The starting design is a 69-residue minibinder that sets two helices against a gammaproteobacterial methylated-DNA--[protein]-cysteine S-methyltransferase.

Target sequence: MTNTDTSIQTKIYHTVSCVPKGTVSSYGQIADLAGLPGRARAVGYWLKRTPQNLVLPWHRVLRADGKIAFPPGSETFIEQRNRLIDEGVAVKYNRVELDKFGWKPDLSVLLHQLYY

Starting binder sequence: SEEKRKEFLEKFEKAFEDFLAGIPDRIAEMKEDKGGDDAELTASEIENILRDAFLGFLKAVINLLREFQ

The two are predicted to dock like this:
């Protein structure tokens, strides 16, 4: 595999696409599972720059403490909160309980996805 | 071959070092989100950080095993 075959952007988008409906992840968890330990800020950077023709469940990605990263009342905040609620994720003001809704992939899920 | 096994071990060690280096970054991120250096992490938060980092490491090792079959 050459360095040009798999970019940081591609790894992030693939990992985000794996977060199941009704669960949430954090920027740090996405970075770890994308093979980019310590690169949580890169996750946020590339999610802000998602091409318009690429549909990603960006709304399932939260801060490490379970908070929505956008200012309360902003259009993006409202959209993210509404999408989470529509998927059955409880949002109290700007926070999701990660203990209840946090994505906890097991090894068998990761092994299955690696065979793509 | 011996050259392939040496290359595998070098890449394995690199993956392990990356895993270890990522843990302090996750801890710092959590503290920043909770209000800075005075924030304390719960046992559940620490366990989640470690589990995520370890799963990332396992994914890297599985990829190496596929590469060096």
């Amino acid at each position: 595999m050459t360095n040009t075959d798999t970019s940081i952007q591609t790894k992030i988008y693939h990992t985000v696409s794996c977060v199941p409906k009704g669960t949430v992840s954090s920027y740090g968890q996405i970075a770890d599972l994308a093979g980019l330990p310590g690169r949580a800020r890169a996750v946020g950077y590339w999610l802000k720059r998602t091409p318009q023709n690429l549909v990603l469940p960006w709304h399932r990605v939260l801060r490490a403490d379970g908070k929505i990263a956008f200012p309360p009342g902003s259009e993006t905040f409202i959209e993210q909160r509404n999408r989470l609620i529509d998927e059955g994720v409880a949002v109290k003001y700007n926070r999701v309980e990660l203990d209840k809704f946090g994505w906890k992939p097991d090894l068998s899920v990761l092994l299955h996805q690696l065979y793509y | 071959s011996e050259e392939k096994r040496k290359e595998f071990l070098e890449k394995f060690e690199k993956a392990f070092e990356d895993f270890l280096a990522g843990i302090p970054d996750r801890i710092a991120e959590m503290k920043e989100d909770k209000g800075g250096d005075d924030a304390e992490l719960t046992a559940s938060e620490i366990e989640n950080i470690l589990r995520d980092a370890f799963l990332g490491f396992l994914k890297a090792v599985i990829n190496l095993l596929r590469e060096f079959q």

Helix 1 makes several charge pairs: binder R26 with target D32, binder E32 with target R41, and binder D33 with target R63. Binder E29 and M30 rest on the target loop running from R63 to D65. On helix 2, binder D52 hydrogen bonds to target Q29, while binder L55, K59, I62 and R66 follow the target's largely hydrophobic C-terminal stretch.

All structures and effects described here come from computational prediction rather than measurement. Each variant is made from, and compared with, the best design so far, called the reference.

## Variant 1: M30L

The M30L variant shows better predicted binding. Leucine lies against target A64 and D65 just as methionine does, and may fill that space with less flexibility. Elsewhere, binder R51 gains a hydrogen bond to the backbone of target P105, and binder E32 loses its salt bridge to target R41. This variant becomes the reference.

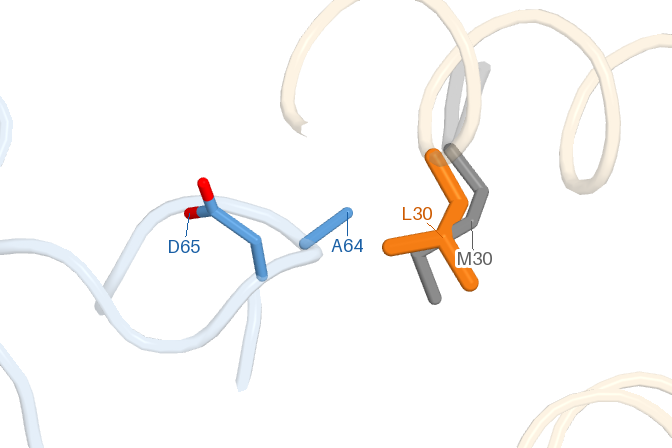
M30L beside target A64 and D65, with the old side chain in gray, the new one in orange and target residues in blue. These views use one predicted model apiece and draw its polar contacts as dashes; some don't hold up in repeat predictions, and the text doesn't count them.

## Variant 2: E29Y

Once E29Y is introduced, the binder is predicted to become far weaker. In the reference, this helix 1 glutamate rests on target A64. An aromatic ring may be too bulky there, but the variant cannot be placed reliably on the target, so its contacts are unknown. E29 stays.

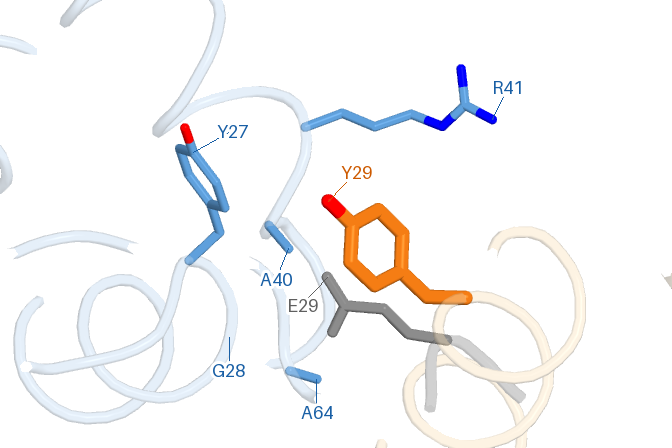
E29Y with target Y27, G28, A40, R41 and A64.

## Variant 3: D33N

The D33N variant is a much weaker binder than the reference in the prediction. Binder D33 forms a salt bridge with target R63 and a hydrogen bond to the backbone of target A64. Asparagine yields no dependable model of the complex. Since it keeps the size but removes the charge, the charge probably matters. D33 is retained.

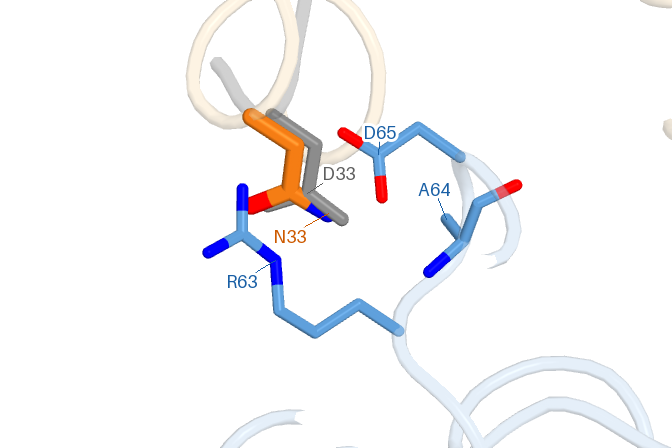
D33N at the target loop of R63, A64 and D65.

## Variant 4: R26E

The R26E variant shows far poorer computed binding. The helix 1 arginine lies over target G28 and pairs with target D32. Glutamate gives up both contacts and puts a negative charge near that aspartate. Repulsion plausibly shifts the helix, since binder D25 and E29 also leave target G38 and A64. The mutation is dropped.

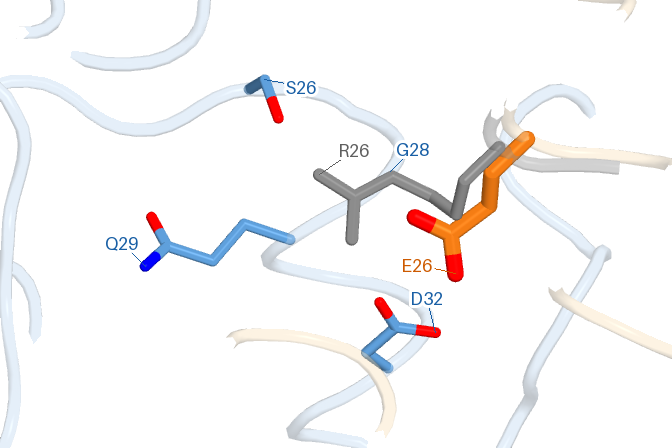
R26E near target S26, G28, Q29 and D32.

## Variant 5: D33K

With D33K in place, the binder is expected to hold much more weakly. The aspartate sits near both target R63 and target D65, so lysine could in principle pair with the latter. No trustworthy arrangement emerges, however, which suggests that attraction to R63 matters more than relieving repulsion from D65. The reference is unchanged.

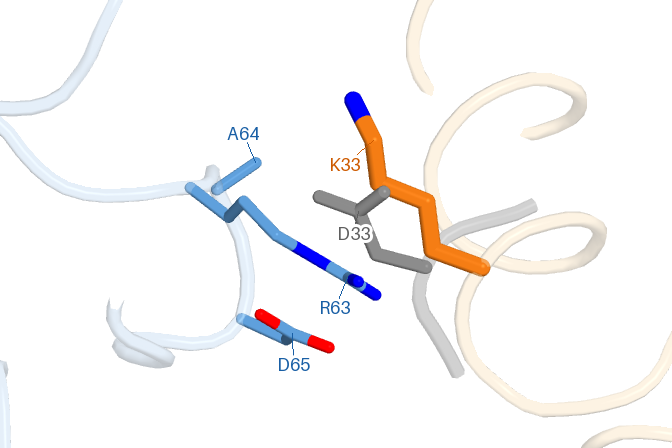
D33K alongside target R63, A64 and D65.

## Variant 6: K34F

The K34F variant is modelled as a far weaker binder than the reference. This helix 1 lysine only grazes target D65, and the variant's position on the target is uncertain, so contacts do not explain the drop. Losing a positive charge near that aspartate is one possible cause. K34 stays.

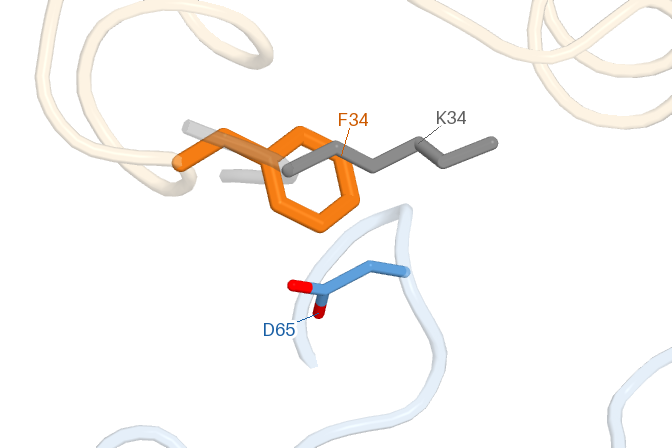
K34F next to target D65.

## Variant 7: N63D

The N63D variant shows improved binding in the prediction. On helix 2, asparagine hydrogen bonds to the backbone of target Y116, whereas aspartate makes no lasting target contact. Binder L55 gains contact with target L110, but binder R51 lets go of target K104 and P105, and binder K59 loses its bond to the backbone of target L33. Helix 2 may settle differently, though these contacts do not clearly account for the gain. N63D joins M30L in the reference.

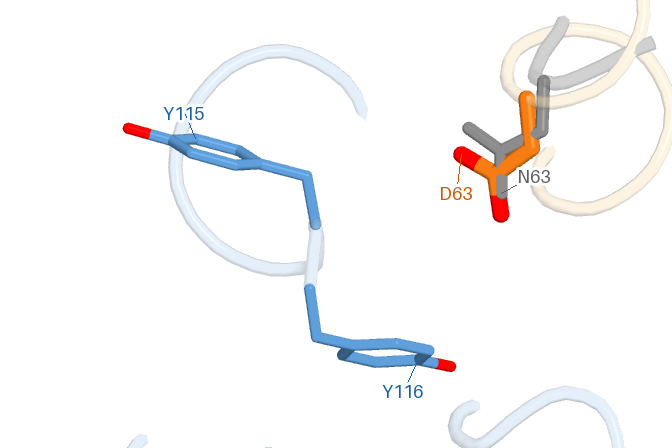
N63D with target Y115 and Y116.

## Variant 8: D33W

Introducing D33W makes the binder much weaker by computation. Tryptophan still lies against target R63 and D65, and its backbone still bonds to R63, but the salt bridge and the hydrogen bond to target A64 disappear. Binder D25, R26 and E29 also lose packing. Bulk apparently cannot replace the carboxylate, and D33 remains.

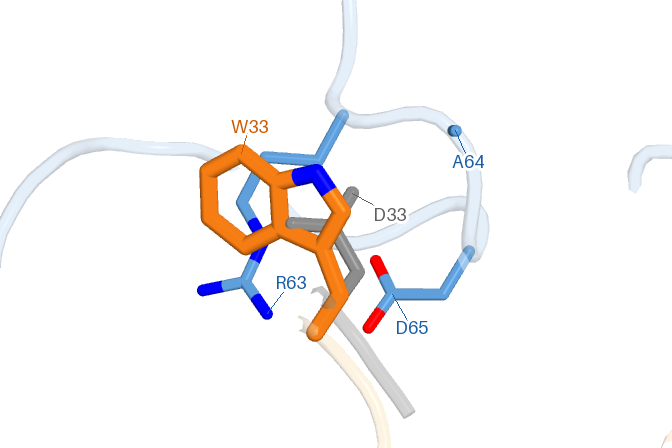
D33W against target R63, A64 and D65.

## Variant 9: A53S

The A53S variant is predicted to bind far more weakly than the reference. This helix 2 alanine just brushes target D32, and serine finds no consistent partner. Binder D52 moves off target D32 and binder D25 off target G38, while binder L58 and R66 gain contacts with target L110 and Y115. A hydroxyl may fit poorly here and disturb how the helices sit. Alanine is kept.

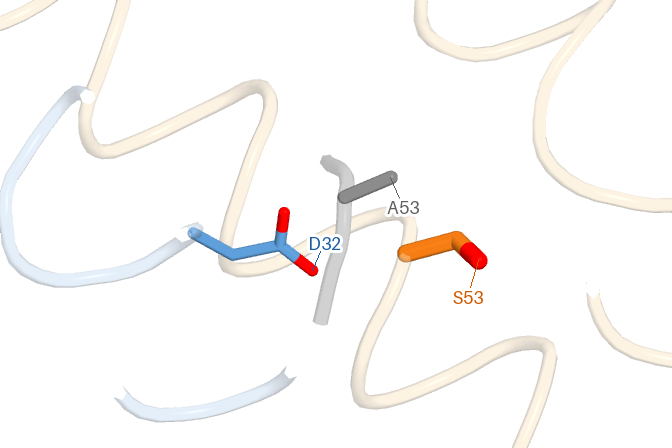
A53S near target D32.

## Variant 10: E29D

The E29D variant shows much poorer modelled binding. Aspartate keeps the charge but is one methylene shorter than the glutamate that reaches target A64. There is no reliable complex to inspect, but the result suggests that negative charge alone is insufficient at this position. The reference keeps E29.

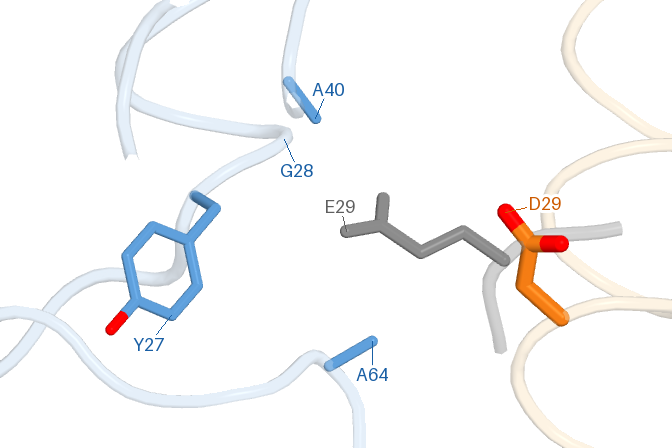
E29D among target Y27, G28, A40 and A64.

## Variant 11: F19M

Once F19M is introduced, the binder is predicted to bind more tightly. Both side chains make only glancing contact from helix 1 with target P37, and the one other change is a lost hydrogen bond from the backbone of binder D33 to target R63. The contacts leave the gain unexplained, although methionine might pack better within the binder. F19M is carried forward.

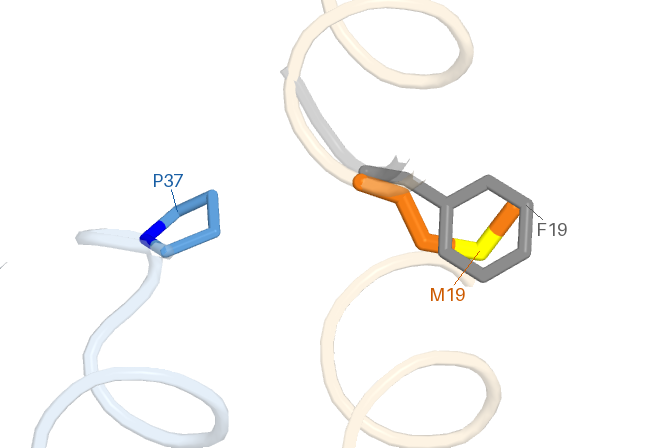
F19M beside target P37.

## Variant 12: L55M

The L55M variant is a stronger binder than the reference in the prediction. On helix 2, leucine touches target P105 and L110, while methionine touches target D106 and L110. Binder K59 also gains contact with target Y115. The longer, unbranched side chain may follow this surface more closely while staying hydrophobic. This variant becomes the reference.

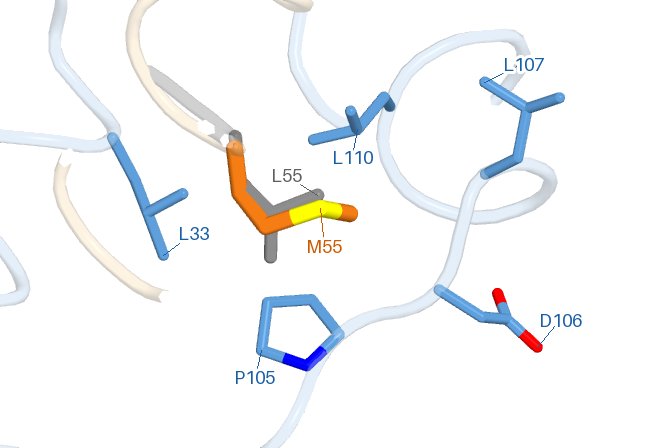
L55M with target L33, P105, D106, L107 and L110.

## Variant 13: A53V

The A53V variant shows far poorer predicted binding. Valine, like alanine, scarcely meets target D32. Binder D18 gains contact with target P37, but binder D52 and D25 lose theirs with target D32 and G38, as with serine. Since a polar and a nonpolar replacement behave alike, limited room is the likeliest explanation. A53 stays.

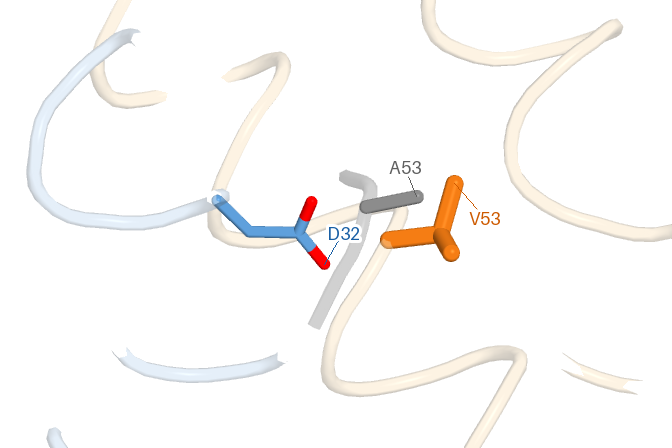
A53V next to target D32.

## Variant 14: E29M

With E29M, the binder becomes much weaker in the model. Methionine gives up the packing on target A64 and only skims target A40. Binder D25, R26 and R51 each lose a contact, although binder K59 picks up target L33. Together with tyrosine and aspartate, this suggests that the position needs both the reach and the charge of glutamate, which is retained.

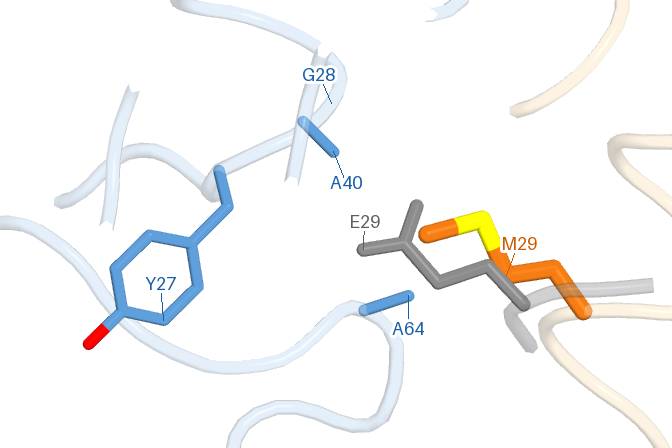
E29M amid target Y27, G28, A40 and A64.

## Variant 15: K59Y

The K59Y variant is expected to be a far weaker binder than the reference. The helix 2 lysine lies along target L114 and Y115 and hydrogen bonds to the L114 backbone. Tyrosine touches target A34, L110 and L114 without that bond, and binder I62 and R66 both lose their hold on target L111. The ring may displace this end of the helix, and the mutation is not kept.

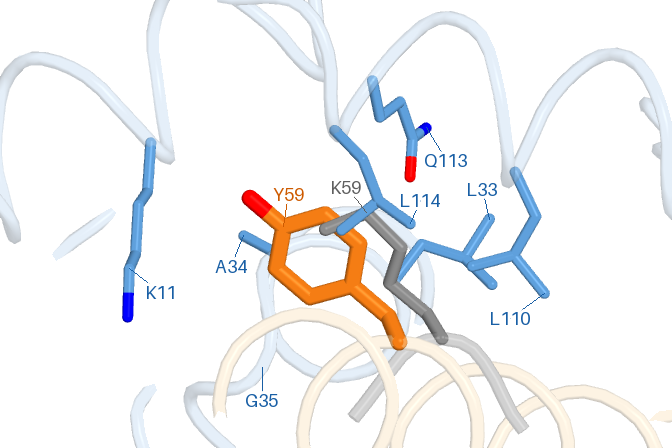
K59Y with nearby target residues including L33, A34, L110 and L114.

## Variant 16: D52V

The D52V variant shows much poorer computed binding. Valine still touches target Q29 but cannot replace aspartate's hydrogen bond to it, and contact with target D32 is lost. Binder R51 and K59 also lose contacts with target P105 and Y115. The hydrogen bond seems to outweigh the cost of having two acids close together, and D52 stays.

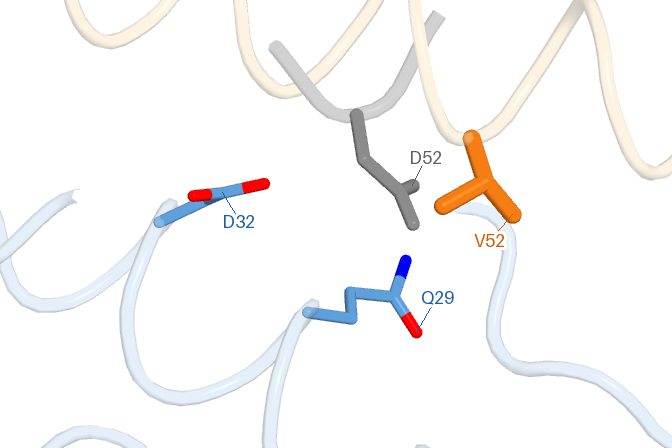
D52V facing target Q29 and D32.

## Variant 17: D18P

Once D18P is introduced, predicted binding becomes far weaker. Either residue only just reaches target P37, and the sole contact lost is between binder K59 and target Y115. The cause more likely lies within the binder, since proline lacks a backbone amide hydrogen and could distort helix 1. The reference is unchanged.

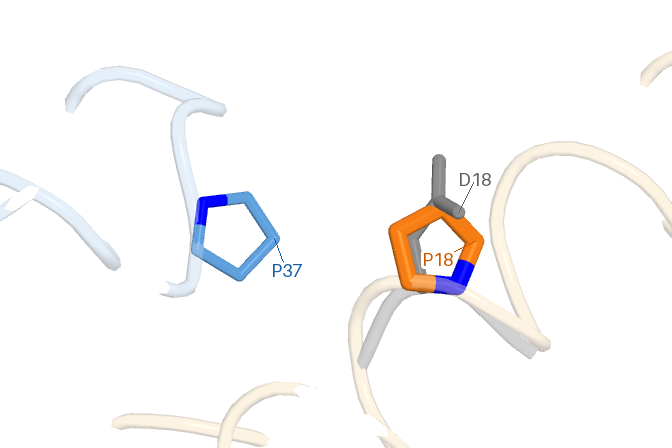
D18P near target P37.

## Variant 18: D25N

The D25N variant is essentially no different from the reference in predicted binding. Asparagine rests on target G38 as aspartate does, though binder K59 loses contact with target Y115. This helix 1 position appears not to depend on charge. With no clear gain, D25 is kept.

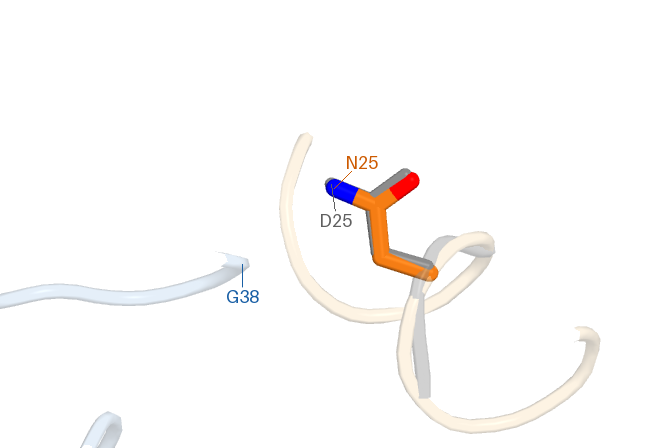
D25N beside target G38.

## The resulting design

The best design overall is variant 12, which carries F19M, M30L, L55M and N63D. It is predicted to bind far better than the starting design, and its interface is modelled with confidence.

Final binder sequence: SEEKRKEFLEKFEKAFEDMLAGIPDRIAELKEDKGGDDAELTASEIENILRDAFMGFLKAVIDLLREFQ

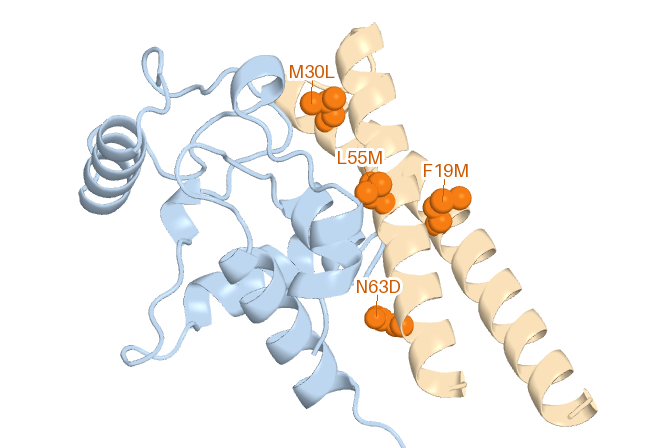
The whole final complex, with the target in pale blue, the binder in pale orange and side chains that differ from the start as orange spheres.

## What this target wants

On helix 1, the predictions favor closely matched charged residues: arginine at binder position 26 for target D32, aspartate at 33 for target R63 and the A64 backbone, and glutamate at 29 against target A64. Leucine is preferred to methionine at binder position 30, over target A64 and D65, while position 25 accepts aspartate or asparagine.

On helix 2, they favor aspartate at binder position 52 to bond with target Q29, methionine at 55 against target D106 and L110, and lysine at 59 to reach the backbone of target L114. Binder L58 and I62 extend the hydrophobic contact over target L110 and L111, and binder S44 and N48 bond to target D99, though none of these four is varied here. Methionine at binder position 19 and aspartate at 63 are also favored, despite little direct contact.

The predictions argue against removing or reversing the paired charges, shortening binder E29, or putting aromatic rings at binder positions 29, 33, 34 and 59. Positions that hardly touch the target also need care: binder position 53 is best left as small as alanine, and position 18 free of proline.